# Nanobody mutations against a Paraprevotella DUF3791 protein

The target is a DUF3791 domain-containing protein from Paraprevotella.

Target sequence: MEKYIELSNEEIRLGFVSTCIESVAAALKRPYHEVFLRMKKTGMIRDYIYHCYDALHSDSLENVTAELIGLLKKRGG

Starting nanobody binder, numbered sequentially along the chain: QVQLVESGGGVVQPGRSLRLSCAASGFSISDYFLGWYRQAPGKQRELVASILSYTGSTNYADSVKGRFTISRDNSKNTMYLQMNSLKPEDTAVYYCATFSLDPETGGSDEHWGQGTQVTVSS

The two are predicted to dock like this:
Amino acid sequence: MEKYIELSNEEIRLGFVSTCIESVAAALKRPYHEVFLRMKKTGMIRDYIYHCYDALHSDSLENVTAELIGLLKKRGG
Amino acid sequence: QVQLVESGGGVVQPGRSLRLSCAASGFSISDYFLGWYRQAPGKQRELVASILSYTGSTNYADSVKGRFTISRDNSKNTMYLQMNSLKPEDTAVYYCATFSLDPETGGSDEHWGQGTQVTVSS
């Protein structure tokens, strides 16, 4: 019998975080690692994207990207 | 002192409406993520409706979409959940929550109310 592999809630949320960073980086036309560090500096990674996953995941990626870019610019990232 | 206080819950028949209020004190809800959550007996807490902190985009759980409306009134420092066409499945304790990033303090602000019971019974 083959064991099934089920992603944990943490793994799912981290996948969404990566997608958000990629989307922001593409929109800003900046390298992924630069955008990741800027977003991390503001607390956005752990304290917003990860923590509020259910709300953000329910929206379109375009709207989430606009939300995160707006917060990044407002918070000096 | 920072507080969120929910009100407006009660016992109603299916098909009726309720309006929940969540009054904030000790901080301004401007620029916060705003959310309503619910928890039914024996189930995990679930997000019902939200307003994003920068864009103001609203989102709803599929089970309540078209029936519930989240809103806010910044002048009264209060958020609302209008619940129409209530069903027995909506029976739960409803919580409001706020969340914000504050890089000046080096952390995030997260606040929860104590909950208000909504019971939809035929």

All structures and binding outcomes here are computed predictions, not measurements.

## Trial 1: Y54L

Is the Y54L variant predicted to bind worse than the starting design, the initial baseline?

Result: Yes, far worse. Binder Tyr54 lies against target Gly70 and Leu71 and makes a backbone hydrogen bond to Glu67. Leucine may fit this helical surface poorly, but the variant has no reliable modelled pose to show why.

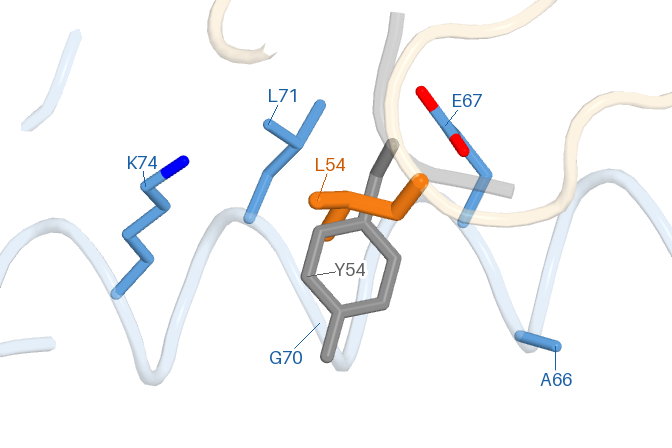
Y54L near target Glu67, Gly70 and Leu71, with the old side chain gray, the new one orange and target residues blue. Throughout, dashed lines are the polar contacts of just the one model drawn; some don't hold up in repeat predictions, and the text doesn't count them.

## Trial 2: S53P

Would the S53P variant be expected to bind better or worse than the baseline?

Result: Far worse. Binder Ser53 hydrogen-bonds to target Tyr48 and Glu67. Proline has no hydroxyl and restricts the backbone, which this version of the binder may not accommodate; its placement becomes uncertain.

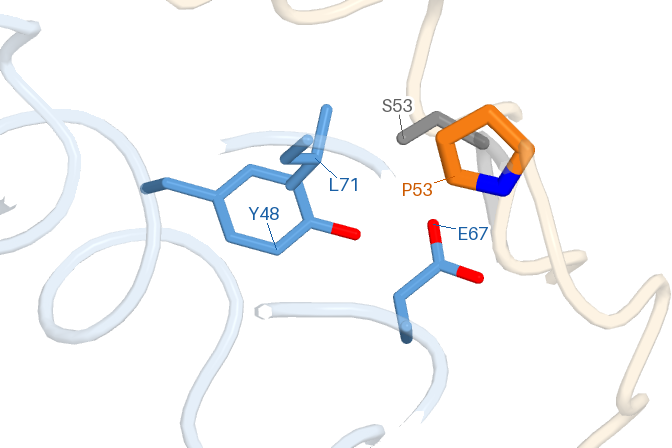
S53P beside target Tyr48, Glu67 and Leu71.

## Trial 3: F33N and S50F

Would F33N with S50F strengthen the predicted grip?

Result: No, it weakens greatly. Binder Phe33 rests on target Tyr48, Cys52 and Ala55, while binder Ser50 only grazes Ala55. No dependable pose emerges, and either lost nonpolar packing or added bulk could be responsible.

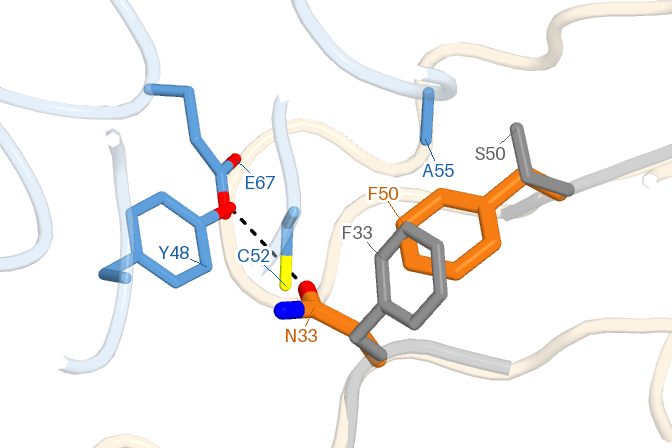
F33N and S50F with target Tyr48, Cys52 and Ala55.

## Trial 4: S53A and S108P

Is the variant with S53A and S108P predicted to bind worse?

Result: No, better, and both mutations enter the baseline. Binder Ala53 gives up serine's side-chain hydrogen bonds, but has backbone bonds to target Tyr48 and Glu67 and packs against Tyr48. Binder position 108 skims target Asp47 before and after. Some packing disappears elsewhere, so the contacts do not readily explain the gain, and neither mutation can be credited alone.

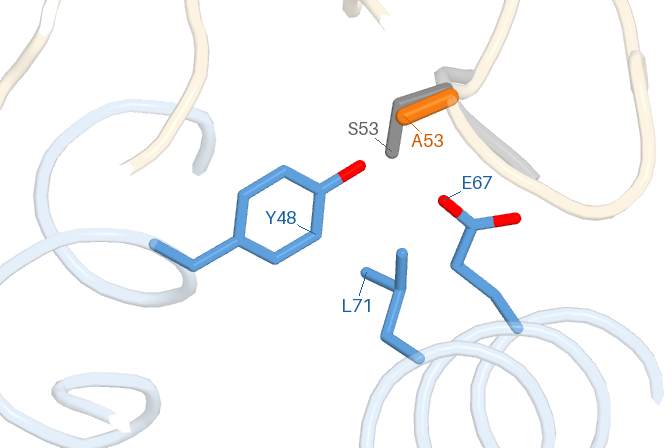
S53A among target Tyr48, Glu67 and Leu71.

## Trial 5: F33I

Does F33I make modelled binding better or worse?

Result: Far better, and Ile33 is carried forward. In the baseline, binder Phe33 touches target Cys52 and Ala55; isoleucine touches Tyr48 and Cys52. A smaller, branched hydrophobic group plausibly fits this patch more closely. Elsewhere, binder Ser57 gains a hydrogen bond to target Asn63 and binder Leu101 regains target Met44, although binder Ala53 loses its hold on Tyr48.

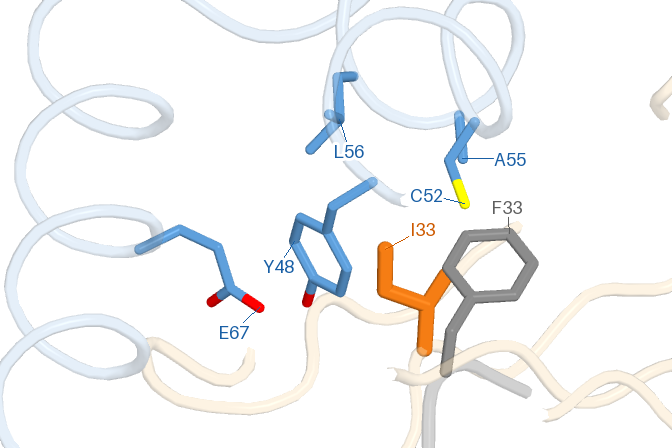
F33I facing target Tyr48, Cys52, Ala55 and Leu56.

## Trial 6: A53L and G106S

Would A53L with G106S tighten the computed grip?

Result: No, it loosens sharply. Binder Leu53 keeps the backbone bond to target Glu67, and binder Ser106, like glycine, makes only glancing contacts. Target Arg75 loses its hydrogen bond with binder Ser100 while gaining contacts with binder Leu101 and Asp102. That rearrangement of the CDR3 loop, or leucine's bulk, may be the cost.

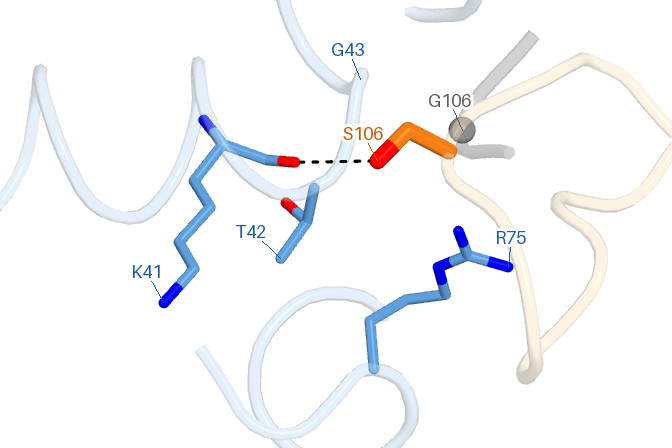
G106S near target Lys41, Thr42, Gly43 and Arg75.

## Trial 7: S57N

Is the S57N variant expected to bind worse?

Result: Yes, worse. Binder Ser57 hydrogen-bonds to target Asp59 and Asn63, whereas asparagine engages only Asn63. Binder Asn59 also loses its packing against target Ser58. The short hydroxyl seems better suited to bridging the target's loop and helix.

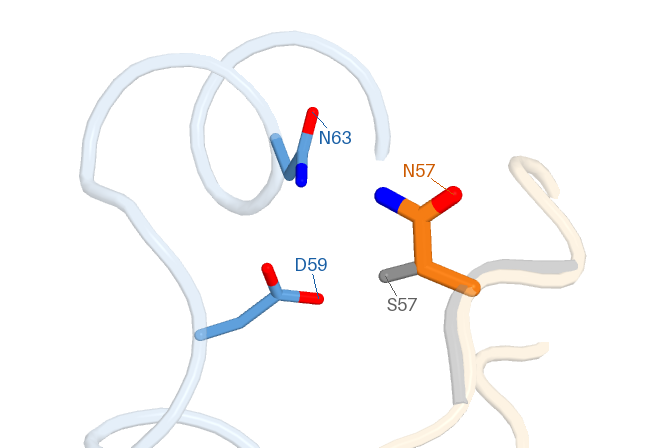
S57N with target Asp59 and Asn63.

## Trial 8: F99S

Would the F99S variant be predicted to bind better or worse than the baseline?

Result: Worse. The ring of binder Phe99 sits against target Cys52, which serine scarcely reaches. A small polar residue probably leaves this nonpolar spot poorly covered.

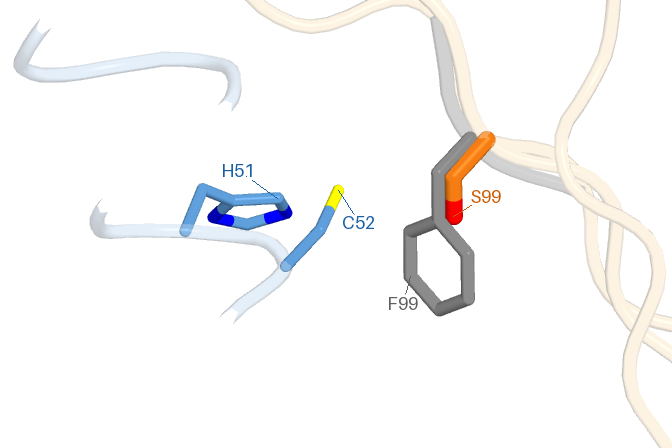
F99S beside target His51 and Cys52.

## Trial 9: A53P and P108A

Would A53P with P108A strengthen modelled binding?

Result: Yes, it does, and this variant becomes the baseline. Binder Pro53 trades a backbone bond to target Glu67 for packing against it, while binder Ala108 only brushes target Asp47, where proline packs, and His51. Binder Asp31 adds packing against target Lys74. The mutations are not tested separately here, but the contrast with trial 2 suggests that tolerance of Pro53 depends on other binder residues, perhaps Ile33.

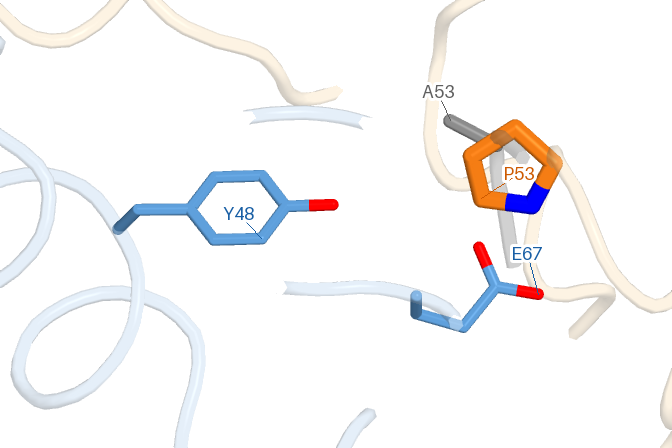
A53P next to target Tyr48 and Glu67.

## Trial 10: D31Q and P103Y

Is the variant with D31Q and P103Y predicted to bind worse?

Result: Yes, worse. The salt bridge from binder Asp31 to target Lys74 becomes a hydrogen bond from neutral glutamine, and binder Tyr54 loses contact with that lysine. Binder Tyr103 leans on target Arg75 as proline does. The missing charge is a plausible cause, though the tyrosine at 103 may contribute.

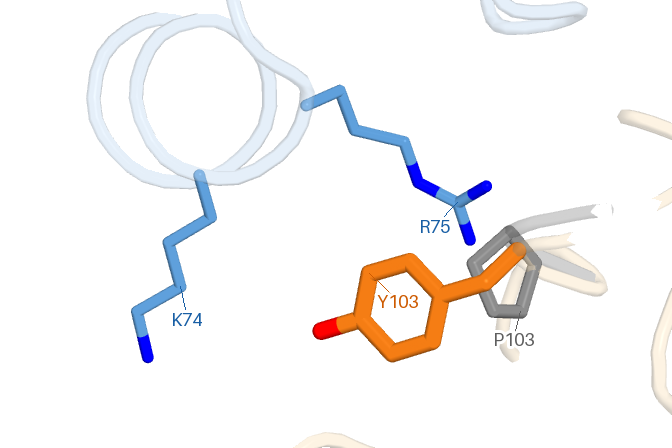
P103Y near target Lys74 and Arg75.

## Trial 11: Y54M and G106I

Do Y54M and G106I together make computed binding better or worse?

Result: Far worse. Binder Tyr54 spans target Glu67, Gly70, Leu71 and Lys74 in this baseline, and binder Gly106 lies at the fringe of target Thr42, Gly43 and Asp47. Flexible methionine may replace the ring poorly, or isoleucine may strain the loop; without a trustworthy pose, the cause stays open.

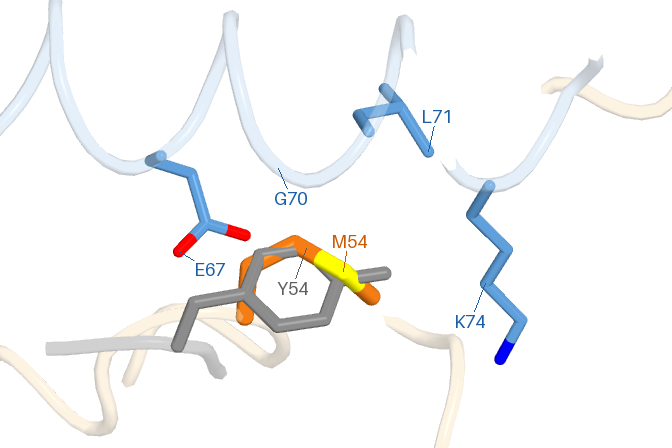
Y54M against target Glu67, Gly70, Leu71 and Lys74.

## Trial 12: Y54N and G106L

Would Y54N with G106L improve the predicted grip?

Result: No, it becomes much weaker. Binder Asn54 adds a hydrogen bond to target Glu67 but no longer covers Gly70, Leu71 or Lys74. Binder Leu106 finds no lasting contact, and the bond from binder Ser100 to target Arg75 disappears. The new polar contact apparently cannot offset these losses.

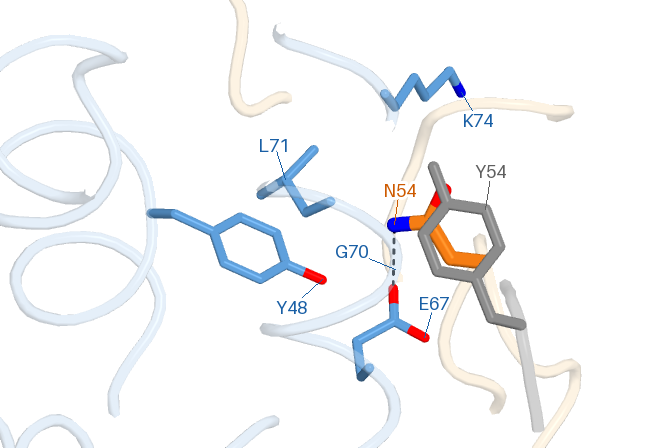
Y54N with target Glu67, Gly70, Leu71 and Lys74.

## Trial 13: L52E and N59T

Is the variant with L52E and N59T expected to bind worse?

Result: Yes, far worse. Binder Leu52 nestles against target Leu56, Asp59 and Glu67, so glutamate could be repelled by the acidic residues. Threonine might also disrupt the contacts of binder Asn59, which touches target Ser58 and hydrogen-bonds to target Asp59. The variant cannot be placed reliably enough to distinguish these possibilities.

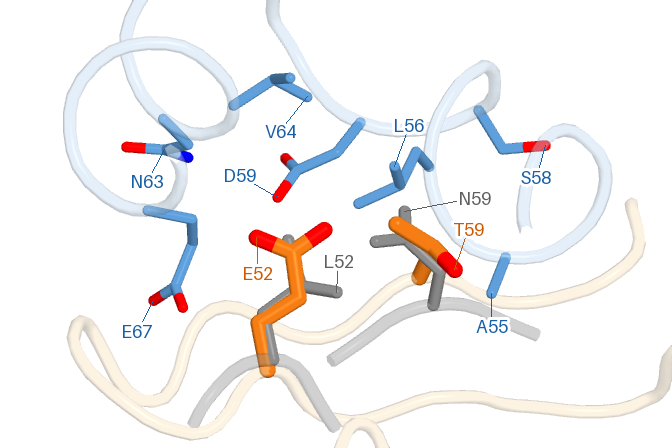
L52E and N59T among target Leu56, Ser58, Asp59 and Glu67.

## Trial 14: S100L

Would the S100L variant be predicted to bind better or worse than the baseline?

Result: Far worse. Binder Ser100 hydrogen-bonds to target Arg75. Leucine's larger, nonpolar side chain cannot do so, which may explain why no convincing complex emerges.

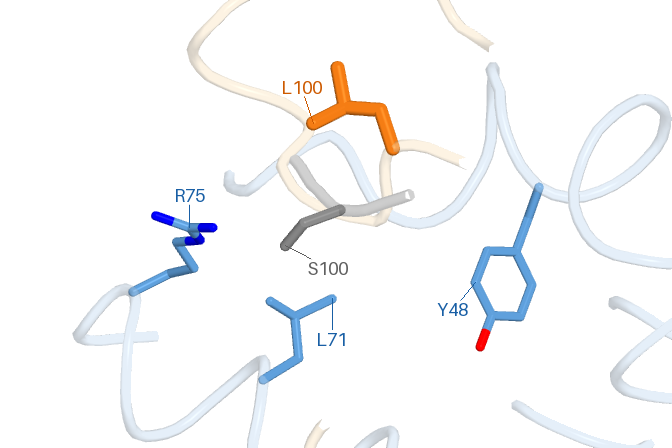
S100L near target Tyr48, Leu71 and Arg75.

## Trial 15: Y54I

Would Y54I strengthen modelled binding?

Result: No, it stays roughly level, and the baseline keeps tyrosine. Binder Ile54 retains the backbone bond to target Glu67 and packing against Glu67, Gly70 and Leu71, though not Lys74. An aromatic ring thus appears dispensable. Leucine's different outcome in trial 1 could reflect its shape or the earlier baseline.

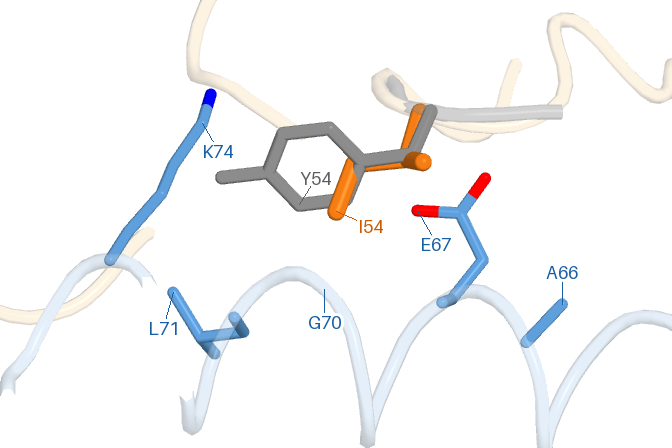
Y54I beside target Glu67, Gly70, Leu71 and Lys74.

## Trial 16: L101D and P103T

Is the variant with L101D and P103T predicted to bind worse?

Result: Yes, far worse. Binder Leu101 sits among target Gly43, Met44, Asp47, Tyr48 and Leu71, and binder Pro103 rests on target Arg75. Burying aspartate in a largely nonpolar site beside Asp47 is probably costly, although the pose is uncertain and P103T may share the blame.

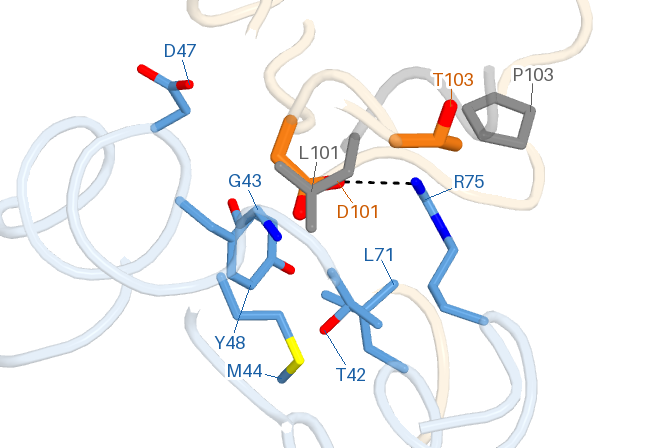
L101D and P103T with target Met44, Asp47, Tyr48, Leu71 and Arg75.

## Trial 17: D31L and G56P

Do D31L and G56P together make computed binding better or worse?

Result: Worse. Binder Leu31 still touches target Lys74 but cannot form the salt bridge. Binder Pro56 loses glycine's faint contact with target Glu67, and target Asn63 switches its hydrogen bonding from binder Ser57 to Thr55. Lost charge pairing, a reshaped CDR2 loop or both may be responsible.

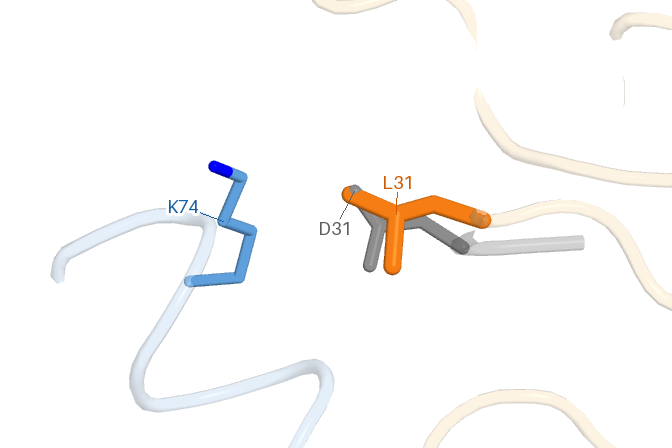
D31L next to target Lys74.

## What this target wants from a binder

The best design is the trial 9 variant, which differs from the start by F33I, S53P and S108A. It is predicted to bind far better than the start, with a confidently modelled interface.

Final sequence: QVQLVESGGGVVQPGRSLRLSCAASGFSISDYILGWYRQAPGKQRELVASILPYTGSTNYADSVKGRFTISRDNSKNTMYLQMNSLKPEDTAVYYCATFSLDPETGGADEHWGQGTQVTVSS

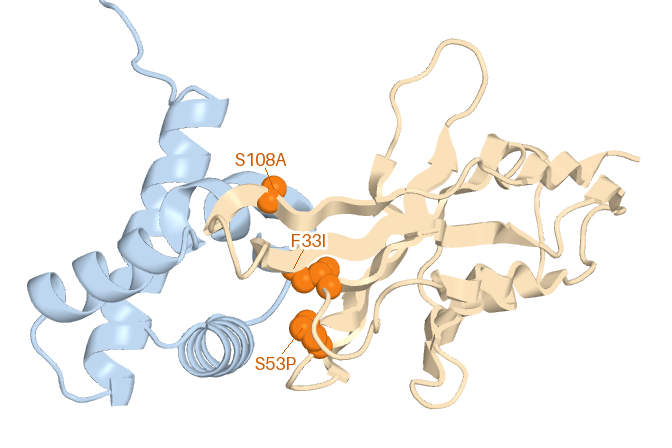
The whole final complex, with the target pale blue, the binder pale orange and side chains that differ from the start as orange spheres.

The predictions favor nonpolar binder side chains against the target's helices: Ile33 on Tyr48, Cys52 and Leu56; Leu52 on Leu56; Phe99 on Cys52; and Leu101 among Met44, Tyr48 and Leu71. Isoleucine at 33 gives the clearest individual gain. At binder position 54, either tyrosine or isoleucine covers target Gly70 and Leu71. Position 53 accepts compact alanine or, in the later baseline, proline.

They also favor specific polar pairings: binder Asp31 with target Lys74, binder Ser57 with target Asp59 and Asn63, and binder Ser100 with target Arg75.

The predictions argue against enlarging those serines or replacing Phe99 with a small polar residue. More tentatively, since the evidence comes from paired mutations, they disfavor acidic residues at binder positions 52 and 101, asparagine at 33 or 54, a neutral residue at 31, bulk at 50 or 53, and replacing Gly56 or Gly106.